A leucine in a loop of the target, a BRCT domain-containing protein from Lactobacillales, lies among several side chains of the starting nanobody.

Target sequence: MKNEYVVFTGTLLSMTRQQAKALVYSLGGICQSTVTQKTTLLVSGISTIDLLTNDSCSEKRKEVENLIAKGYLISIINEKEFLNLANLKLNKLVNNSY

Starting nanobody: DVQLVESGGGLVQPGGSLRLSCAASGFTFSDYIMGWFRQAPGKEREFIGAISDDGGLRYYAISERGRFTISRDNSKNTLYLQMNSLRPEDTAVYYCAAKRDTGQKRFAVEEIDYWGQGTLVTVSS

This is the structural model for those sequences.
């Protein structure tokens, strides 16, 4: 994940937020707590509080969509897509480790 | 010489589907962010979507998300656009675009290194 600036929102089913951040770091990415113009990836897990107090989850998505409208390349992906991306990057490391 | 050659355009009925291809040559395809733009008559060239150099990340314009799928095959130096649920408003010339991945995350018309000549898509009954 070199050059990837990752923001998480919602809950991942397969791992904790700390484990997800460690995976991003191990693959060369940077985790951010907020959306910025450097952000390249929004990982959207399940929002367990969307119906009650989901302002931060929808706020991060709204910020990303505003930046996309301004011409920034930001990907919005779910948990399955995040795991697939991590698998792709791991396969590239395996191919280069010899 | 650099070439981007779009194909797969044509006439399709509303609700139909088309798959566009862009065959690339003359540069290292796997070093480039690839994308699609379109231009309807009398309008400015509009971003549709882009895909990272290794295909790991896809990027879409807000207005076109959900109906269009961008993909690439680096072994064939080919970019694809799958368009579903087509509407008359999708009638345009569709352009393949390439930008060298330098870490900058903008894919604007003025930043594109190479353009294709376009393929016409017409959505009409």
């Amino acid at each position: 994940m070199k050059n990837e600036y990752v923001v998480f929102t919602g809950t991942l089913l397969s791992m904790t937020r700390q484990q997800a951040k460690a995976l991003v770091y191990s693959l060369g990415g940077i985790c951010q707590s907020t959306v910025t113009q450097k952000t390249t990836l929004l990982v959207s897990g399940i929002s367990t509080i969307d119906l009650l107090t989901n302002d931060s989850c929808s706020e991060k998505r709204k910020e990303v969509e505003n930046l996309i409208a301004k011409g920034y390349l930001i990907s919005i992906i779910n948990e399955k897509e995040f795991l697939n991306l991590a698998n792709l990057k791991l396969n590239k490391l395996v191919n280069n480790s010899y | 010489d650099v070439q981007l050659v779009e194909s797969g355009g044509g006439l399709v009925q509303p609700g139909g589907s088309l798959r566009l291809s862009c065959a690339a040559s003359g540069f290292t395809f796997s070093d480039y962010i690839m994308g699609w733009f379109r231009q309807a008559p009398g309008k400015e060239r509009e971003f549709i979507g882009a895909i990272s150099d290794d295909g790991g990340l896809r990027y879409y314009a807000i207005s076109e998300r959900g109906r269009f799928t961008i993909s690439r095959d680096n072994s064939k130096n080919t970019l694809y656009l799958q368009m579903n649920s087509l509407r008359p408003e999708d009638t345009a010339v569709y352009y393949c675009a390439a930008k060298r991945d330098t870490g900058q995350k903008r894919f604007a018309v003025e930043e594109i290194d190479y353009w294709g000549q376009g393929t016409l898509v017409t959505v009409s009954s």

That leucine is target L73. All structures here, and all verdicts on binding, are computed rather than measured. Each candidate carries mutations in the nanobody and is compared with the reference, the best design so far.

Q: A50 and L57 in CDR2 rest against target L73 and L85, respectively. Can I order A50W+L57R without worrying about losing binding?

A: No, predicted binding drops sharply. No reliable pose emerges. Tryptophan may crowd target L73, and arginine puts a charge beside a leucine, but either could be responsible.

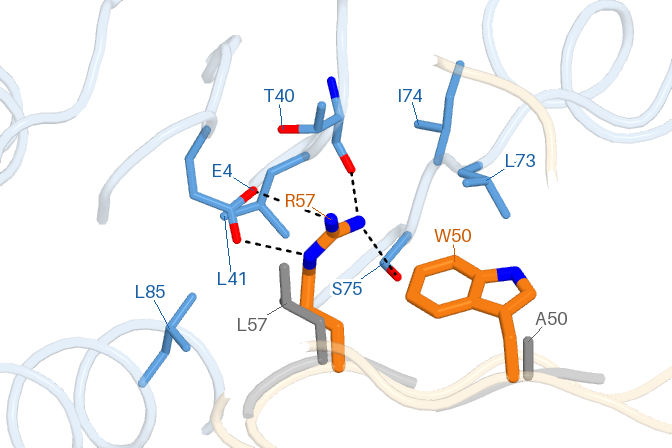
A50W+L57R is shown near target L73 and L85, with old side chains gray, new ones orange and target residues blue. Each close-up shows one of several predicted models, with close polar atoms joined by dashes; the text counts only contacts that most of the models share.

Q: L57 touches target L85, while K105 in CDR3 touches target T40 and shares a backbone hydrogen bond with target L73. How does L57F+K105R affect complex formation?

A: It is predicted to be disfavoured. Both positions keep their contacts and reach target E4, R105 through a salt bridge. However, framework F47 leaves target L73, and CDR2's D54 loses its bridge to target K89, which may outweigh the gains.

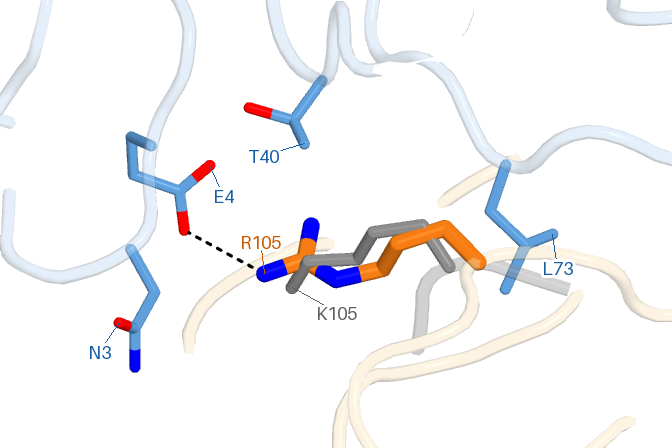
K105R is shown with target E4, T40 and L73.

Q: F107 in CDR3 also leans on target L73. Changing it along with the same two positions, how does L57F+K105L+F107P stack up against the reference?

A: Far behind in predicted binding, with no dependable placement. Proline removes an aromatic ring and restricts the backbone, though its share of the loss is unknown.

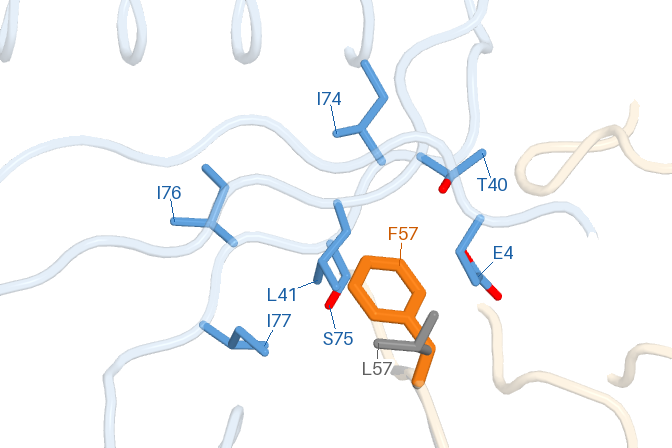
L57F is overlaid on the earlier pose, near target E4, L41 and S75.

Q: Y59 in CDR2 covers target L73, I74 and S75. R106 in CDR3 lies against target Y72 and hydrogen-bonds to the backbone of target K70. Will Y59H+R106S let the binder engage more strongly?

A: No, much less strongly, by prediction. The pose is uncertain; shrinking both side chains plausibly removes too much packing.

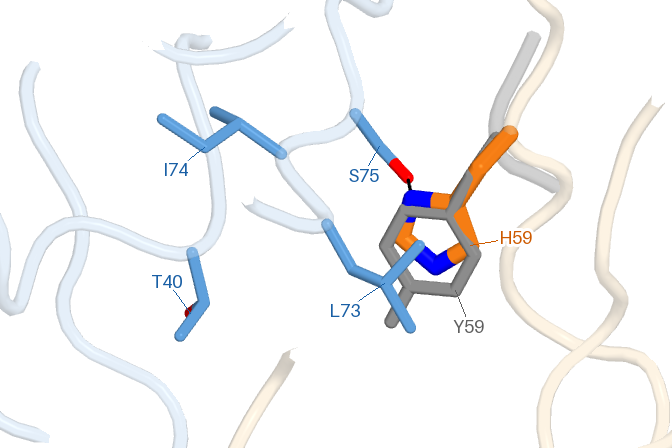
Y59H is shown beside target L73, I74 and S75.

Q: At those same positions, facing target L73 and its neighbours, what happens to binding with Y59W+R106T?

A: Predicted binding gets weaker. W59 keeps the packing and adds a hydrogen bond to target S75, but T106 only grazes the target loop. Losing arginine's reach may cost more than the new bond returns.

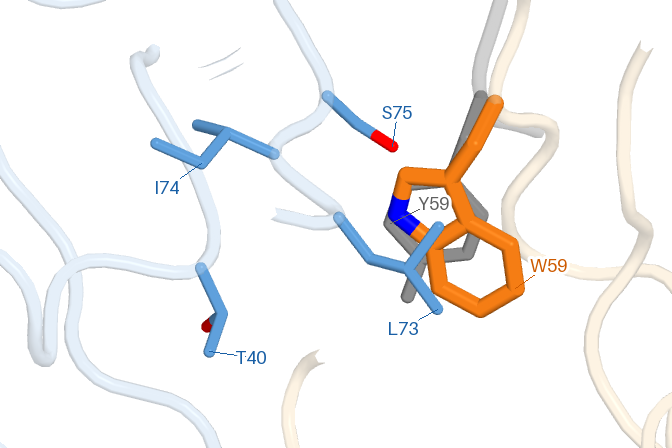
Y59W is shown with target L73, I74 and S75.

Q: L57 meets target L85, and Y59 spans target L73 to S75. Does binding rise after L57F+Y59K?

A: No, it is predicted to fall steeply. No convincing complex appears. A flexible, charged lysine is probably a poor substitute for tyrosine's flat ring, although F57 may contribute.

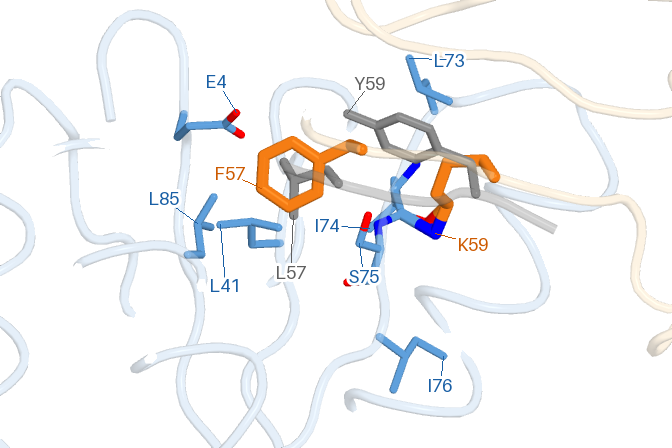
L57F+Y59K is shown near target L73, S75 and L85.

Q: R58 in CDR2 bonds through its backbone to target S75, R106 contacts target K70 and Y72, and F107 touches target L73. Can I order R58H+R106F+F107W without losing binding?

A: Yes, binding is expected to hold roughly steady, and the reference stays. H58 keeps the backbone bond. F106 loses the bond to target K70 but lies against target G71 and Y72, while W107 retains its packing and adds a backbone bond to target G71. These exchanges may cancel out.

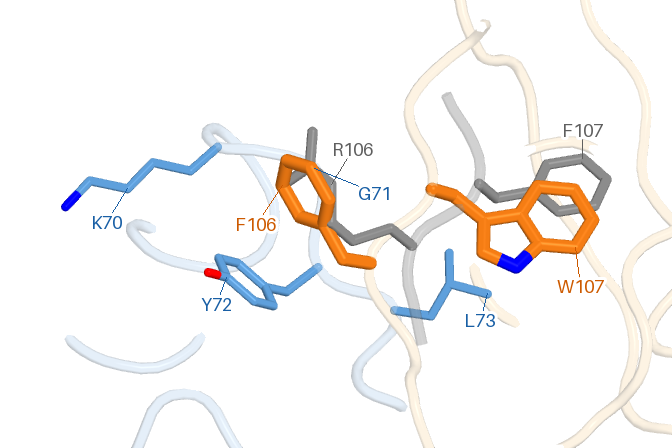
R106F+F107W is shown along target K70, G71, Y72 and L73.

Q: Y59 and K105 both contact target L73, and K105 also rests on target T40. What does Y59I+K105S do to complex formation?

A: It is predicted to be strongly disfavoured. The binder cannot be placed with confidence, perhaps because both shorter side chains leave gaps.

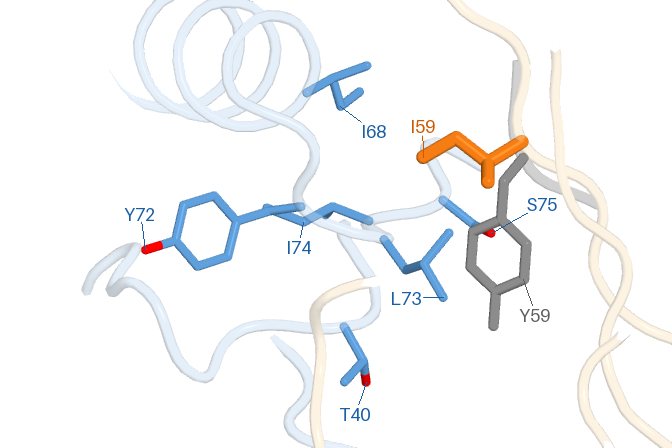
Y59I is shown facing target L73, I74 and S75.

Q: A50 touches target L73, while G56 in CDR2 only brushes target L85 and L88. How does A50S+G56D compare with the reference?

A: Ahead in predicted binding, so it becomes the reference. S50 hardly reaches target L73, but D56 sits against target K89 and forms salt bridges with target K89 and K92. Charge pairing is the likely benefit, although neither mutation is tested alone.

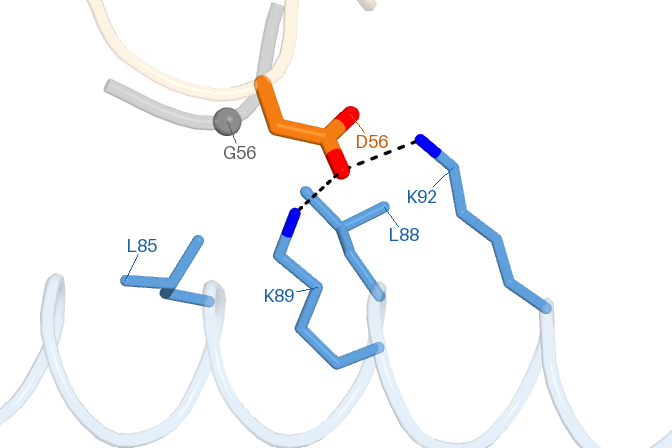
G56D is shown with target L85, L88, K89 and K92.

Q: S50 skims target L73, D54 pairs with target K89 and K92, and R106 holds target K70 and Y72. Will S50T+D54G+R106S strengthen engagement?

A: No, modelled engagement is far weaker, with no trustworthy pose. Removing an acid and a long arginine probably loosens separate anchors at once.

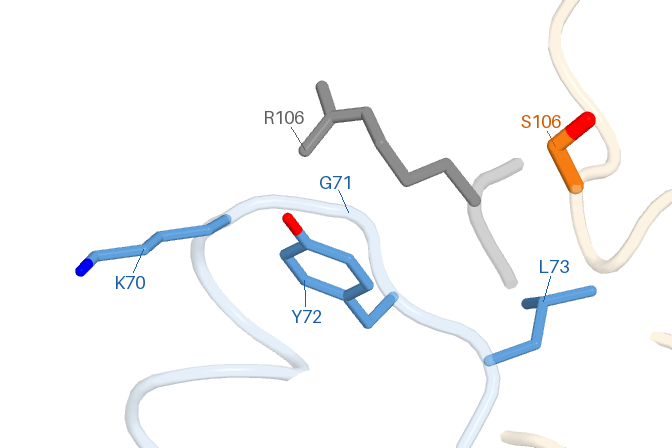
R106S is shown beside target K70, G71 and Y72.

Q: S50 has little contact with target L73, and K99 in CDR3 has no lasting target contact. What happens if we go with S50A+K99L?

A: Predicted binding improves, and this candidate becomes the reference, retaining D56. The restored A50 only grazes target L73, and L99 has no steady partner on the target, so the contacts do not explain the gain.

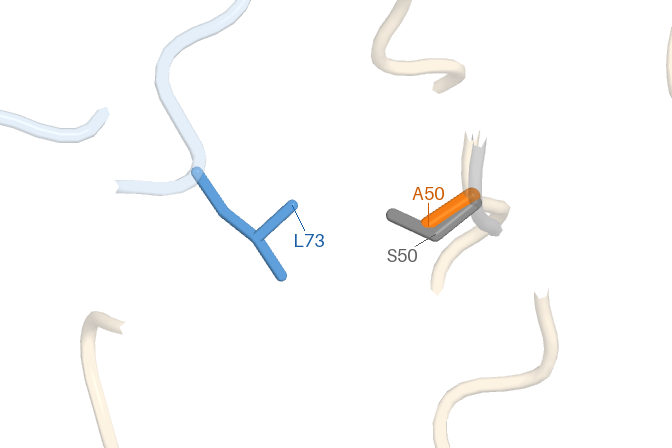
S50A is shown next to target L73.

Q: I33 in CDR1, Y59 and K105 all contact target L73. Does binding rise after I33F+Y59H+K105Y?

A: No, computed binding falls a long way, and the pose is unresolved. New rings at 33 and 105 may crowd the site, while histidine offers less surface than tyrosine.

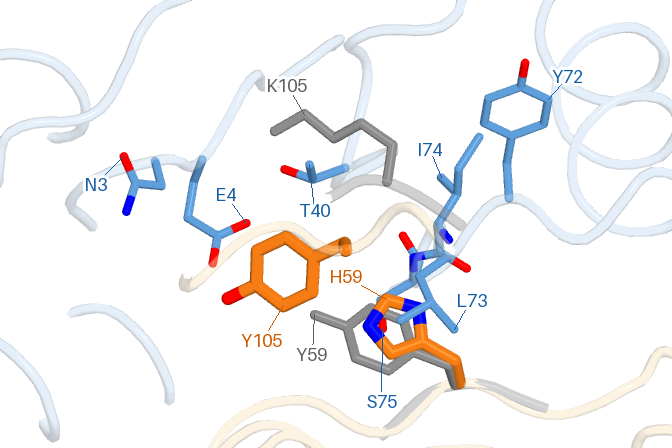
Y59H+K105Y is overlaid on the earlier pose, near target T40, L73 and S75.

Q: A50 brushes target L73, and L57 touches target L85. D56 rests on target L88 and K89 and bridges to target K89 and K92. Can I safely order A50W+D56W+L57H?

A: No, binding is expected to drop heavily. No credible arrangement emerges. W56 cannot make salt bridges, and W50 may again be too bulky.

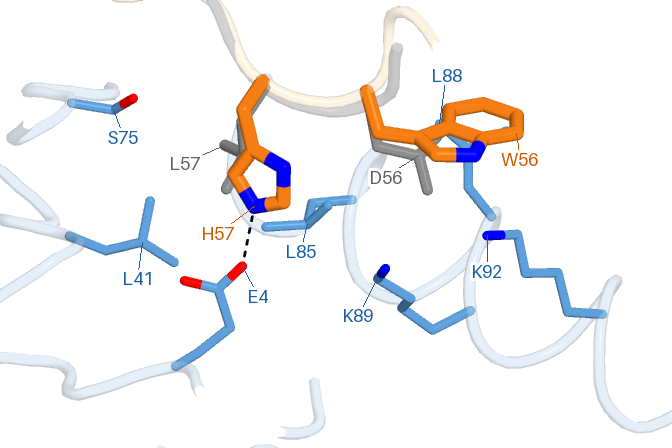
D56W+L57H is shown near target L85, L88, K89 and K92.

Q: K105 contacts target T40 and L73, whereas A108 and I112, also in CDR3, make no steady target contact. How does K105R+A108P+I112V affect complex formation?

A: It is predicted to be favoured, and all three mutations enter the reference. R105 keeps lysine's contacts, adds hydrogen bonds to the backbone of target T39 and L73, and lies against target Y72. Meanwhile I33 leaves target L73, and F107 loses a backbone bond it had acquired with target G71. Arginine's extra bonding may help, but K105R also appears in a losing candidate with L57F, so context seems to matter, possibly including loop shaping by P108.

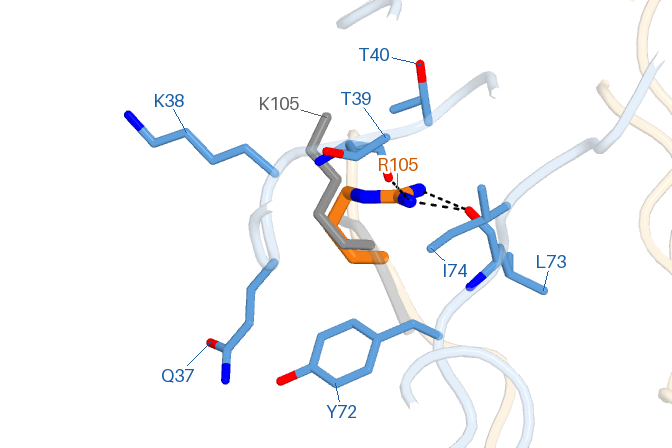
K105R is shown with target T39, T40, Y72 and L73.

Q: D54 pairs with target K89 and K92, L57 now touches target E4 and L85, and R106 contacts target K70 through Y72. How does D54W+L57H+R106V stack up?

A: Far behind the reference in predicted binding. Without a reliable pose, lost charge pairing and shorter reach at 106 are only plausible explanations.

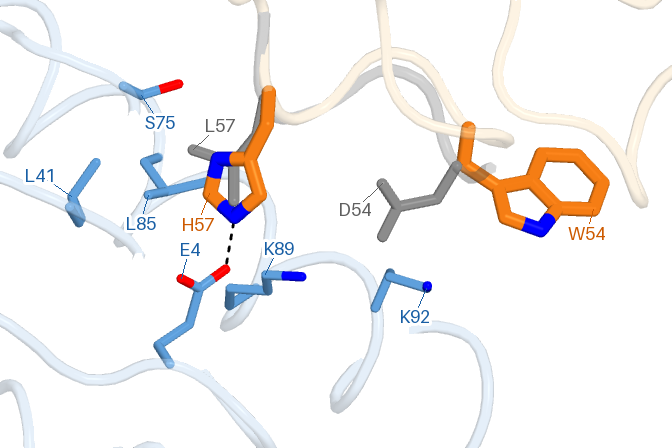
D54W+L57H is shown near target E4, L85, K89 and K92.

Q: R58 bonds to target S75, R105 contacts target T39, T40, Y72 and L73, and R106 holds target K70 through Y72. Will R58Y+R105K+R106S let the binder engage more strongly?

A: No, it is predicted to engage less strongly. Y58 keeps the backbone bond. K105 gives up arginine's added contacts and bonds to the backbone of target N3, while S106 scarcely meets the target. These losses seem to outweigh a new salt bridge from framework R65 to target E65.

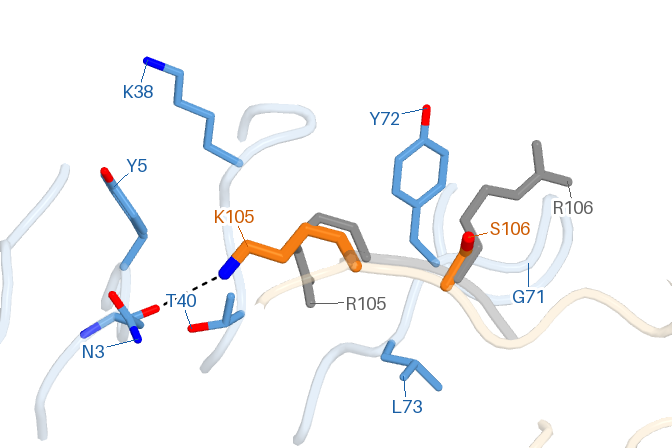
R105K+R106S is shown with target N3, T40, G71, Y72 and L73.

The best design overall is G56D+K99L+K105R+A108P+I112V, with a confidently modelled interface and far better predicted binding than the start.

Final nanobody: DVQLVESGGGLVQPGGSLRLSCAASGFTFSDYIMGWFRQAPGKEREFIGAISDDGDLRYYAISERGRFTISRDNSKNTLYLQMNSLRPEDTAVYYCAALRDTGQRRFPVEEVDYWGQGTLVTVSS

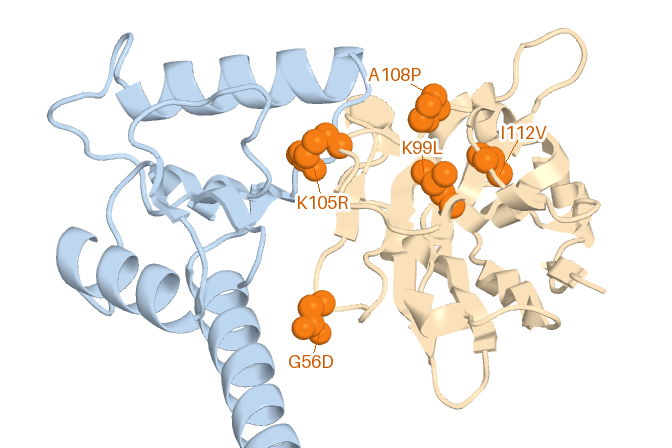
The whole final complex shows the target in pale blue, the binder in pale orange and side chains that differ from the start as orange spheres.

The predictions favour a binder that surrounds the target's L73 loop and pairs acids, D54 and D56, with target K89 and K92. They favour leucine at 57 against target L85, tyrosine at 59 across target L73 to S75, and an aromatic ring at 107 on target L73. Arginine suits 105 in the final loop, where it bonds to target backbone, and 106 appears to need a large side chain that reaches target Y72. Position 58 contributes through its backbone, and framework I62 rests on target E65 and I68.

The predictions discourage replacing Y59 or L57, shortening 106, removing either acid and putting tryptophan at 50. Because these mutations always come in combinations, each preference remains an inference.